# Side-chain changes in a minibinder against an HPt domain-containing protein

The target is an HPt domain-containing protein from Novosphingobium lindaniclasticum.

Target sequence: MVTEARDPFAAVRARFVDRLIDDRATLAKEDALSNDAAKVTAHRLAGLAGTLGYTEVSLAAKALEALLMDKGSVTPEAGEARDLLLEQIDLLLSQ

Starting binder sequence: SKEERKKETLERLKHLLNYSGKMSFFEYLEKKVKKGEKLSEKEKEKIKKIFSEAPEADDIESELLETMLKELQ

The two are predicted to dock like this:
């Protein structure tokens, strides 16, 4: 059983997943949505996750980013989007 | 196979350029790669600039970019 090394992105994907634990912690803080850190994190997750094939995380991150840019940080909609993103991250990490 | 990895890499490049609003540039690059042509140094630098326009440098983004460019050679 020889498994071919067919994924040249394996190393960068592993680094993304390792950092995702820290990204989740940033997003889960009580004051995350009132801090620019959540917007930066959502922006990077949207691009990185989508490019690496984690579509659900990317879509949730885009939704949160748009709400933080459009309405400011602390709205019920932004809170719901943040919770959805956390759920998608947890599903990915459970893999 | 090398062809499967190149095809997959084009899909990742498509996602990057679509996310950045550069689908016309992607379509141009896709035609070149499918014809077996290599990307020029100017084209590679343009892709790198699209990445580097992010607010802050990010090591994971840089590694992803370099991996994509290597696979498209």
């Amino acid at each position: 059983m020889v498994t071919e090394a067919r994924d040249p992105f394996a190393a960068v994907r592993a680094r993304f997943v390792d950092r995702l634990i820290d990204d989740r912690a940033t997003l889960a803080k009580e004051d995350a949505l009132s801090n620019d850190a959540a917007k930066v994190t959502a922006h990077r997750l949207a691009g990185l996750a989508g490019t690496l094939g984690y579509t659900e995380v990317s879509l949730a991150a885009k939704a949160l980013e748009a709400l933080l840019m459009d309405k400011g940080s602390v709205t019920p909609e932004a809170g719901e989007a943040r919770d959805l993103l956390l759920e998608q991250i947890d599903l990915l990490l459970s893999q | 196979s090398k062809e499967e990895r190149k095809k997959e890499t084009l899909e990742r490049l498509k996602h990057l350029l679509n996310y950045s609003g550069k689908m016309s540039f992607f379509e141009y690059l896709e035609k070149k790669v499918k014809k077996g042509e290599k990307l020029s140094e100017k084209e590679k630098e343009k892709i790198k600039k699209i990445f580097s326009e992010a607010p802050e440098a990010d090591d994971i983004e840089s590694e992803l970019l370099e991996t994509m460019l290597k696979e498209l050679q």

All structures and binding effects here are model predictions, so experiments could show something different.

## 1. E61Q+L64R

If E61Q+L64R is engineered into the starting binder, the target is predicted to find it a much looser partner. Both positions are in binder helix 4, where E61 rests against target L48 and L64 sits among target F9, V12, T51 and L52. The variant cannot be placed reliably on the target. Putting a charge into that largely nonpolar patch is a plausible cause, though the two changes are not separated. The starting design remains the baseline.

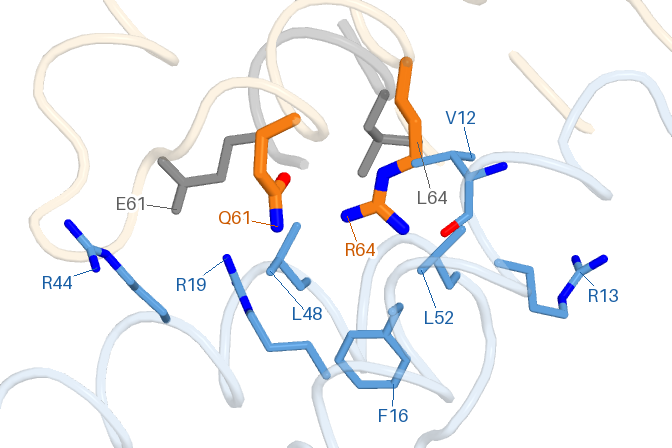
L64R and E61Q, overlaid on the earlier pose near target V12, L48 and L52, with old side chains gray, new ones orange and target residues blue. Here and below, any dashes link polar atoms that lie close in one sampled model; the discussion ignores those that don't recur across predictions.

## 2. H15F

With H15F, this binder is predicted to grip the target far better. In helix 1, the histidine contacts only target G50, whereas phenylalanine covers target G47, G50 and T51. Glycines leave a helix surface exposed, which probably suits a broad, nonpolar ring. Elsewhere, binder A57 and D58 gain polar contacts with target R44, although binder Y19 loses its hydrogen bond to target H43. H15F becomes the baseline.

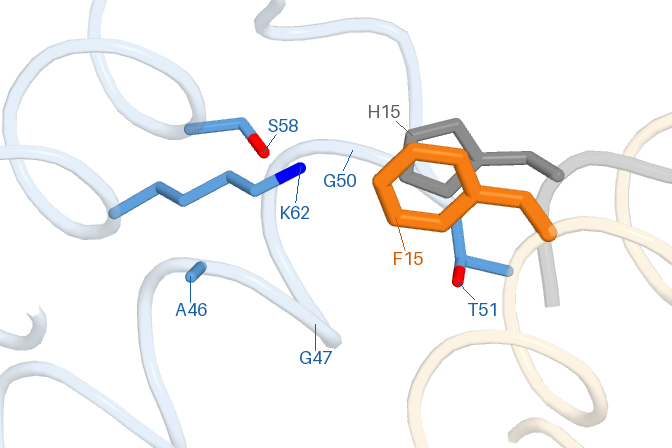
H15F beside target G47, G50 and T51.

## 3. E63Y

The predicted binding outlook for E63Y is strongly negative. In helix 4, E63 lies against target V12 and forms a salt bridge with target R15. Tyrosine touches target A11 and V12 but gives up the arginine, and the new nonpolar contact apparently cannot replace the charge pair. The baseline keeps E63.

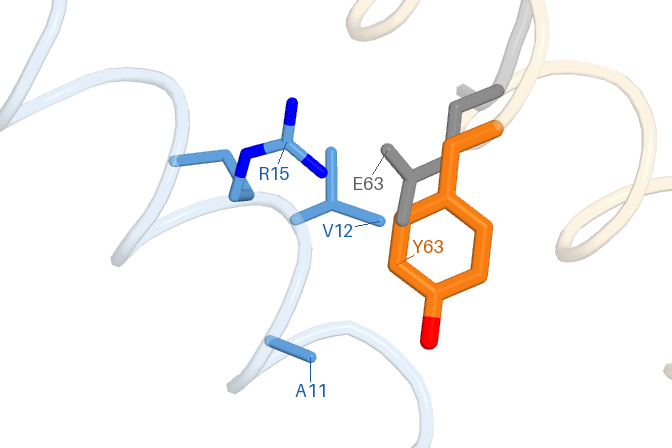
E63Y with target A11, V12 and R15.

## 4. L16V

What L16V produces, in the prediction, is much weaker binding. L16 in helix 1 only grazes target T51, and valine actually makes fuller contact. Binder M68 loses its own contact with that threonine, and binder A57 its backbone hydrogen bond to target R44. The local contacts do not explain so large a drop, though valine's poorer fit to helices may contribute.

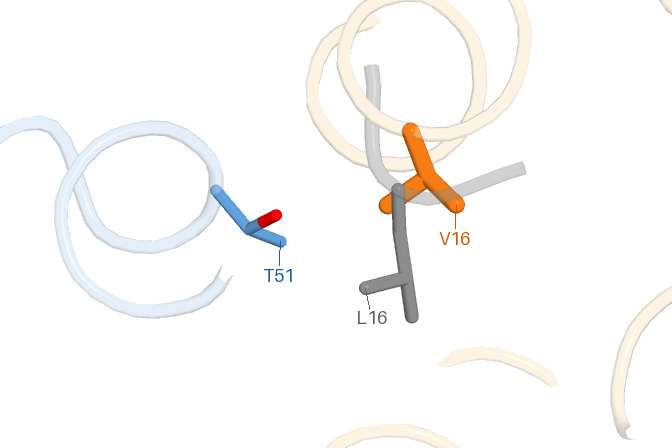
L16V next to target T51.

## 5. Y19F+D59E

Y19F+D59E gives a better predicted binder. In helix 1, F19 keeps the ring against target H43, A46 and G47, while losing tyrosine's contact with target K62 and its hydrogen bond to target E65. In helix 4, E59 retains the salt bridge to target R15 but not the one to target R19.

Those losses do not explain a gain, which may arise elsewhere: binder R12 now touches target T51 and hydrogen bonds to the backbone of target L52, and binder E56 reaches target H43. Neither change can be credited alone, and both join H15F in the baseline.

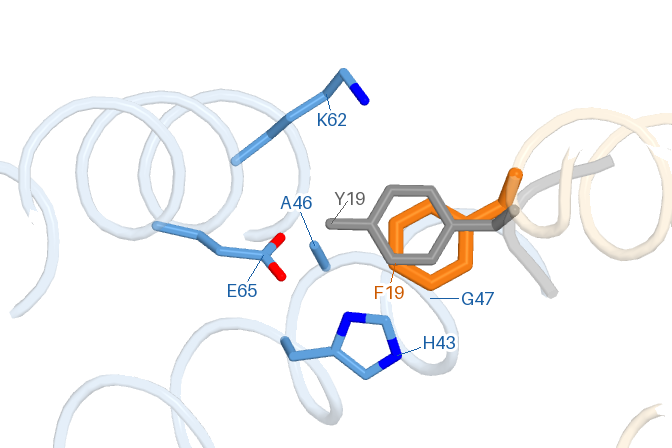
Y19F among target H43, A46, G47, K62 and E65.

## 6. L64N

The L64N variant is predicted to bind the target far worse than this new baseline. Leucine fits against target F9, V12, T51 and L52, while asparagine yields no dependable bound structure. Since this is a single change, it points directly to position 64, where a shorter, polar side chain probably cannot supply the hydrophobic contact needed.

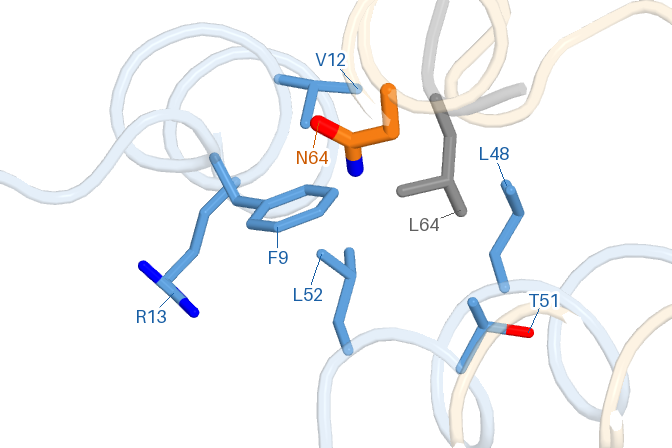
L64N, overlaid on the earlier pose, with target F9, V12, T51 and L52.

## 7. F19P

If F19P is built in, the target is expected to find the binder a far looser partner. The ring's contacts with target H43, A46 and G47 disappear, and proline makes no lasting ones in return. Binder F15 also slips off target G50 and T51. Proline lacks a backbone NH, so it may distort helix 1 as well as remove contact surface.

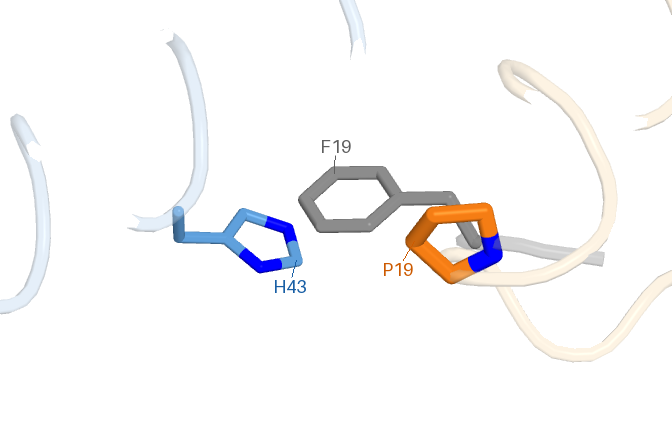
F19P near target H43, with the old binder overlaid on the new pose.

## 8. D58L

With D58L, the binder's modelled grip is much worse. D58, in the loop before helix 4, pairs with target R19 and leans on target R44. Leucine cannot form the salt bridge and only brushes R44, while the backbone hydrogen bonds from binder E56 and A57 to that arginine vanish. The aspartate seems to hold the loop against this positive patch.

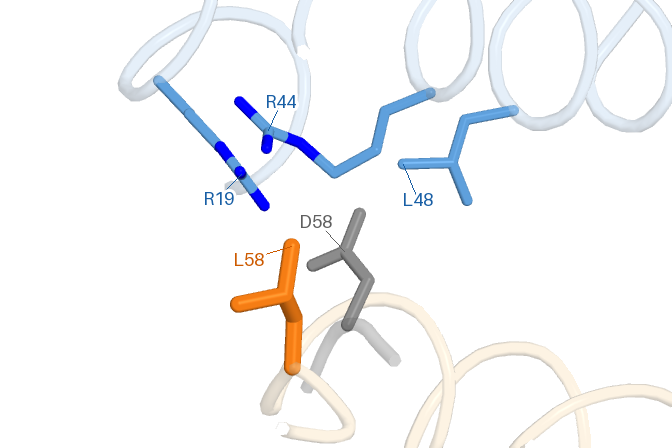
D58L with target R19, R44 and L48.

## 9. E63K+L64G

For E63K+L64G, the computed binding outlook is strongly negative. No trustworthy complex emerges, so the explanation rests on the old contacts. Lysine puts a positive charge where E63 pairs with target R15, and glycine removes the side chain lying against target F9, V12, T51 and L52. Either could hurt, and glycine may also loosen helix 4.

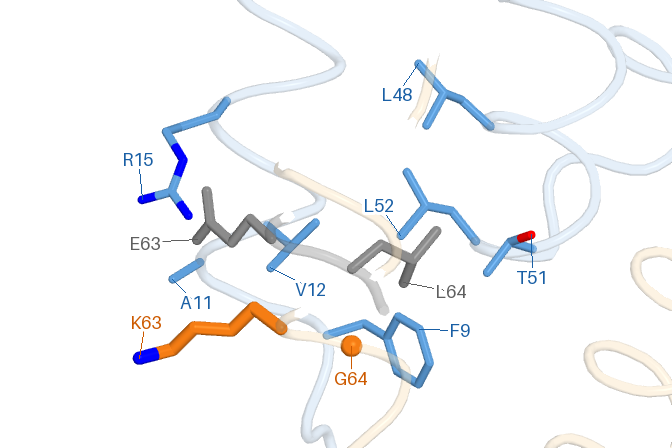
L64G and E63K near target F9, V12, R15, T51 and L52.

## 10. F15H

What F15H produces is much weaker predicted binding. The restored histidine touches target G50 and T51, even hydrogen bonding to the threonine, but no longer covers target G47. Binder M68 also loses contact with target T51. This mirrors variant 2 and suggests that nonpolar coverage is worth more here than an added hydrogen bond.

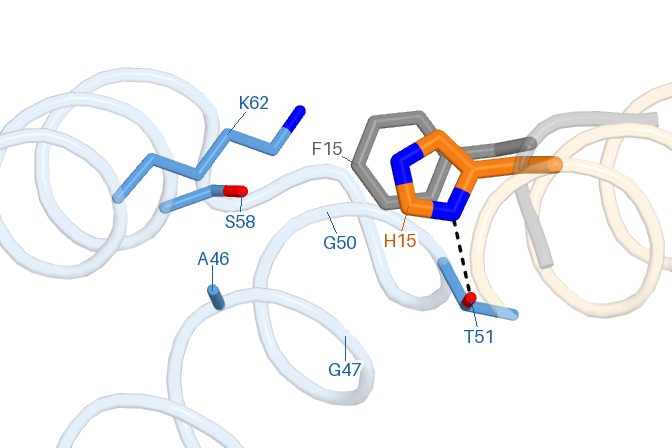
F15H alongside target G47, G50 and T51.

## 11. E56L

E56L makes a far worse binder in the prediction. This loop glutamate touches target H43 and hydrogen bonds through its backbone to target R44. Leucine contacts both residues, yet that bond is lost, along with the contacts of binder A57 and D58 with target R44. A side-chain change can thus disturb backbone interactions, perhaps by shifting the loop.

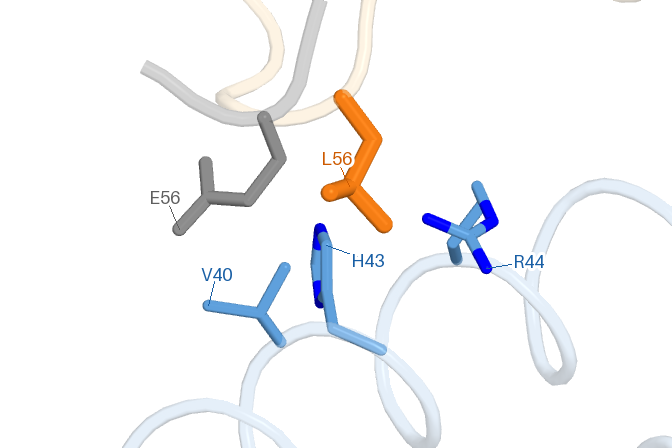
E56L with target V40, H43 and R44.

## 12. D58Y+I60E

The D58Y+I60E variant is expected to bind the target much worse. Tyrosine trades the salt bridge with target R19 for contacts with target G47, L48 and T51, including hydrogen bonds. In helix 4, I60 lies against target R15, R19 and L48, whereas glutamate scarcely reaches R15. The binder loop also loses its backbone bonds to target R44. Tyrosine's new contacts apparently cannot offset the combined losses.

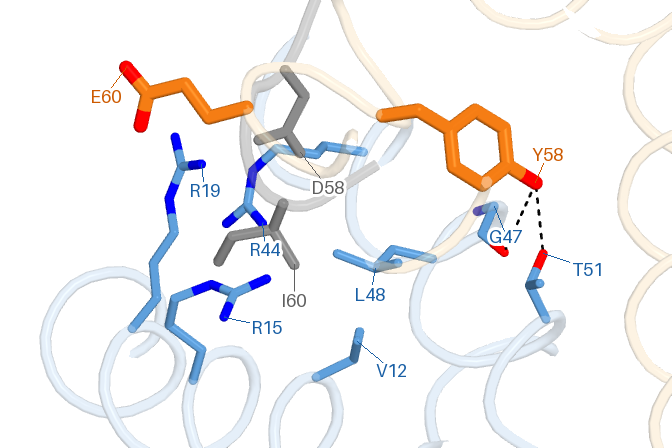
D58Y and I60E among target R15, R19, R44, G47, L48 and T51.

## 13. L16Q

If L16Q is introduced, the target is predicted to find a much looser partner. Leucine only skims target G47 and T51, and glutamine adds a hydrogen bond to the threonine. However, binder E56 and A57 lose their bonds to target R44, and binder L64 loses target L52. Together with L16V, this suggests that leucine helps position other interface residues.

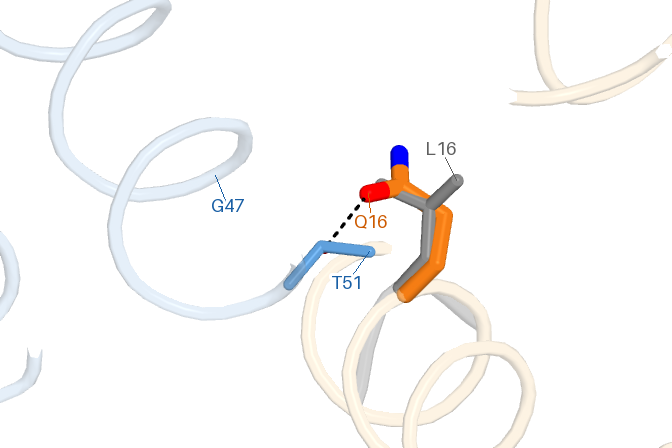
L16Q beside target G47 and T51.

## 14. F15L

With F15L, this binder is modelled to grip the target far worse. Leucine makes only glancing contact with target G50 and T51 and misses G47. Binder R12 also loses its hydrogen bond to the backbone of target L52. Hydrophobicity alone seems insufficient at position 15, where the reach and flat face of phenylalanine probably matter.

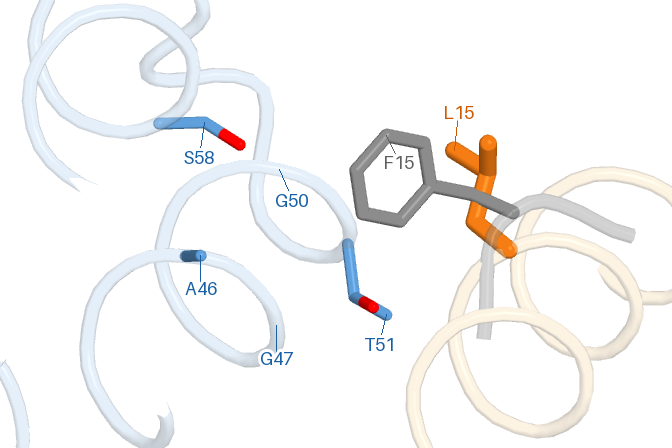
F15L near target G47, G50 and T51.

## 15. E61R

The predicted binding outlook for E61R is sharply negative. Both side chains touch target L48, so that contact does not explain the result. Elsewhere, binder E56 loses its bond to target R44, and binder L64 and M68 lose target L52 and T51, respectively. Reversing a charge near this arginine-rich surface may unsettle the fit.

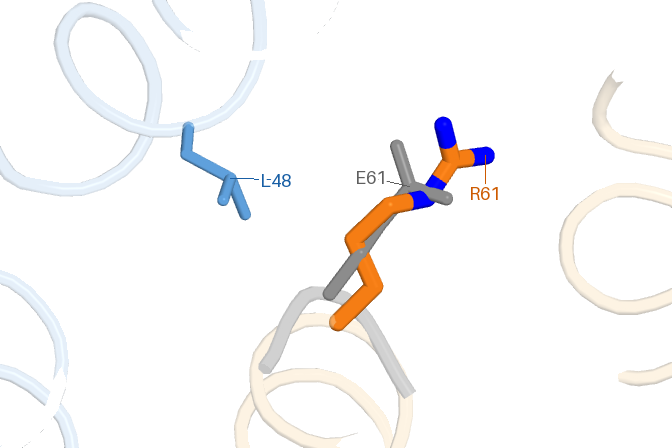
E61R next to target L48.

## 16. R12H+E61W

What R12H+E61W produces is far weaker computed binding. In helix 1, R12 hydrogen bonds to the backbone of target T51 and L52, despite lying close to the like charge of target R13. Histidine keeps the bond to T51 but only touches L52. Tryptophan adds target G47 to the existing L48 contact, while the binder loop loses its hold on target R44. Either change could be responsible.

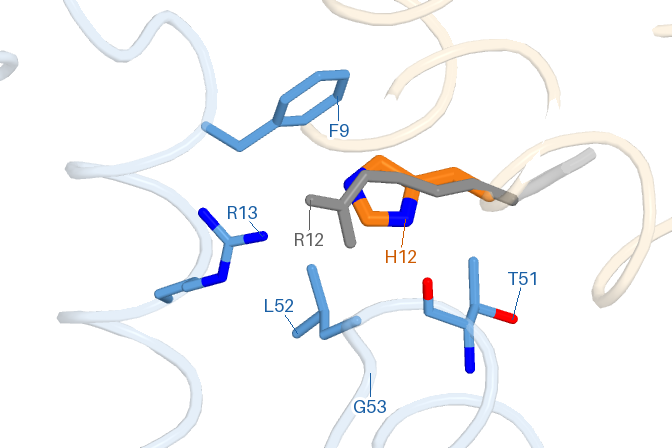
R12H with target F9, R13, T51 and L52.

## 17. F15N+D58Y

F15N+D58Y gives a much worse predicted binder. The pair removes both the ring covering target G47, G50 and T51 and the charge paired with target R19. The resulting placement is too uncertain to read new contacts from, but the outcome agrees with earlier replacements of binder F15 and D58.

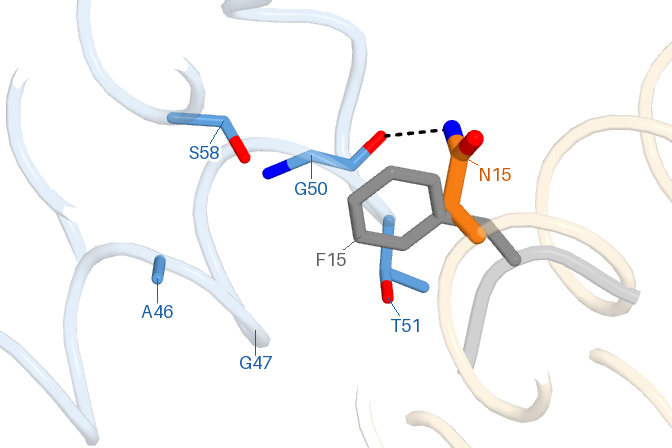
F15N by target G47, G50 and T51.

## 18. I60Y

The I60Y variant is predicted to bind the target far worse. Tyrosine stays against target R15 and R19 but loses isoleucine's contact with target L48. The neighboring binder loop also loses its contact with target H43 and its backbone bonds to target R44. A compact, nonpolar side chain probably fits this space better, and the baseline keeps I60.

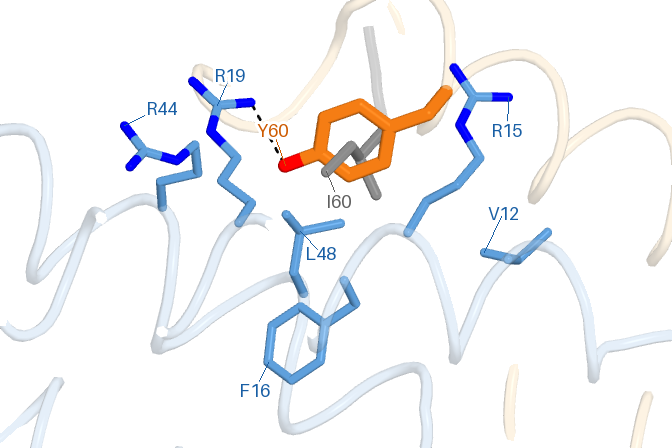
I60Y among target R15, R19, R44 and L48.

## The resulting design and what the target favors

The best design is variant 5, which carries H15F+Y19F+D59E and is predicted to bind far better than the start, with a confidently modelled interface.

Final binder sequence: SKEERKKETLERLKFLLNFSGKMSFFEYLEKKVKKGEKLSEKEKEKIKKIFSEAPEADEIESELLETMLKELQ

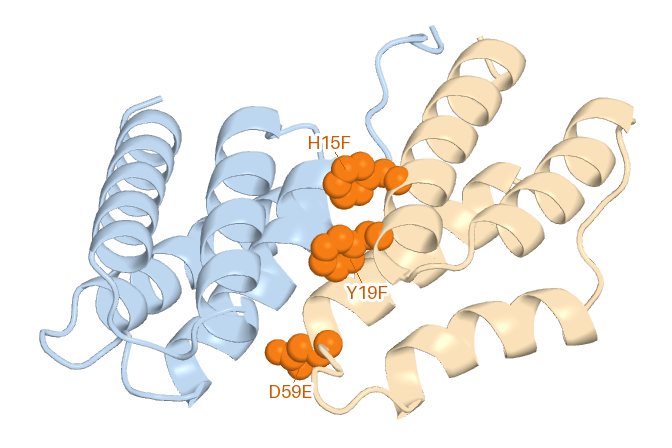
The whole final complex, with the target pale blue, the binder pale orange and side chains that differ from the start as orange spheres.

On binder helix 1, the predictions favor aromatic rings over the target's small helical residues. The clearest case is F15 over target G47, G50 and T51, where both histidine and leucine fall well short. Binder F19 extends this coverage to target H43 and A46, though its advantage over tyrosine appears only together with D59E. Binder R12 bonds to the target backbone, and L16 is favored despite little direct contact.

On helix 4, they favor aliphatic side chains: L64 against target F9, V12, T51 and L52, and I60 against target L48, R15 and R19. Binder T67, M68 and E71 continue the interface around target P8 and F9, but are untested. Acidic residues meet the target's arginines, with binder D58 pairing with target R19, and binder E59 and E63 with target R15. The backbone of binder E56 and A57 holds target R44.

The predictions argue against polar residues or glycine at binder position 64, proline at 19, tyrosine at 60, and giving up the acids at 56, 58, 61 or 63. They also favor preserving the whole arrangement over adding a local contact, since several variants gain a hydrogen bond or a new neighbor and still fare much worse.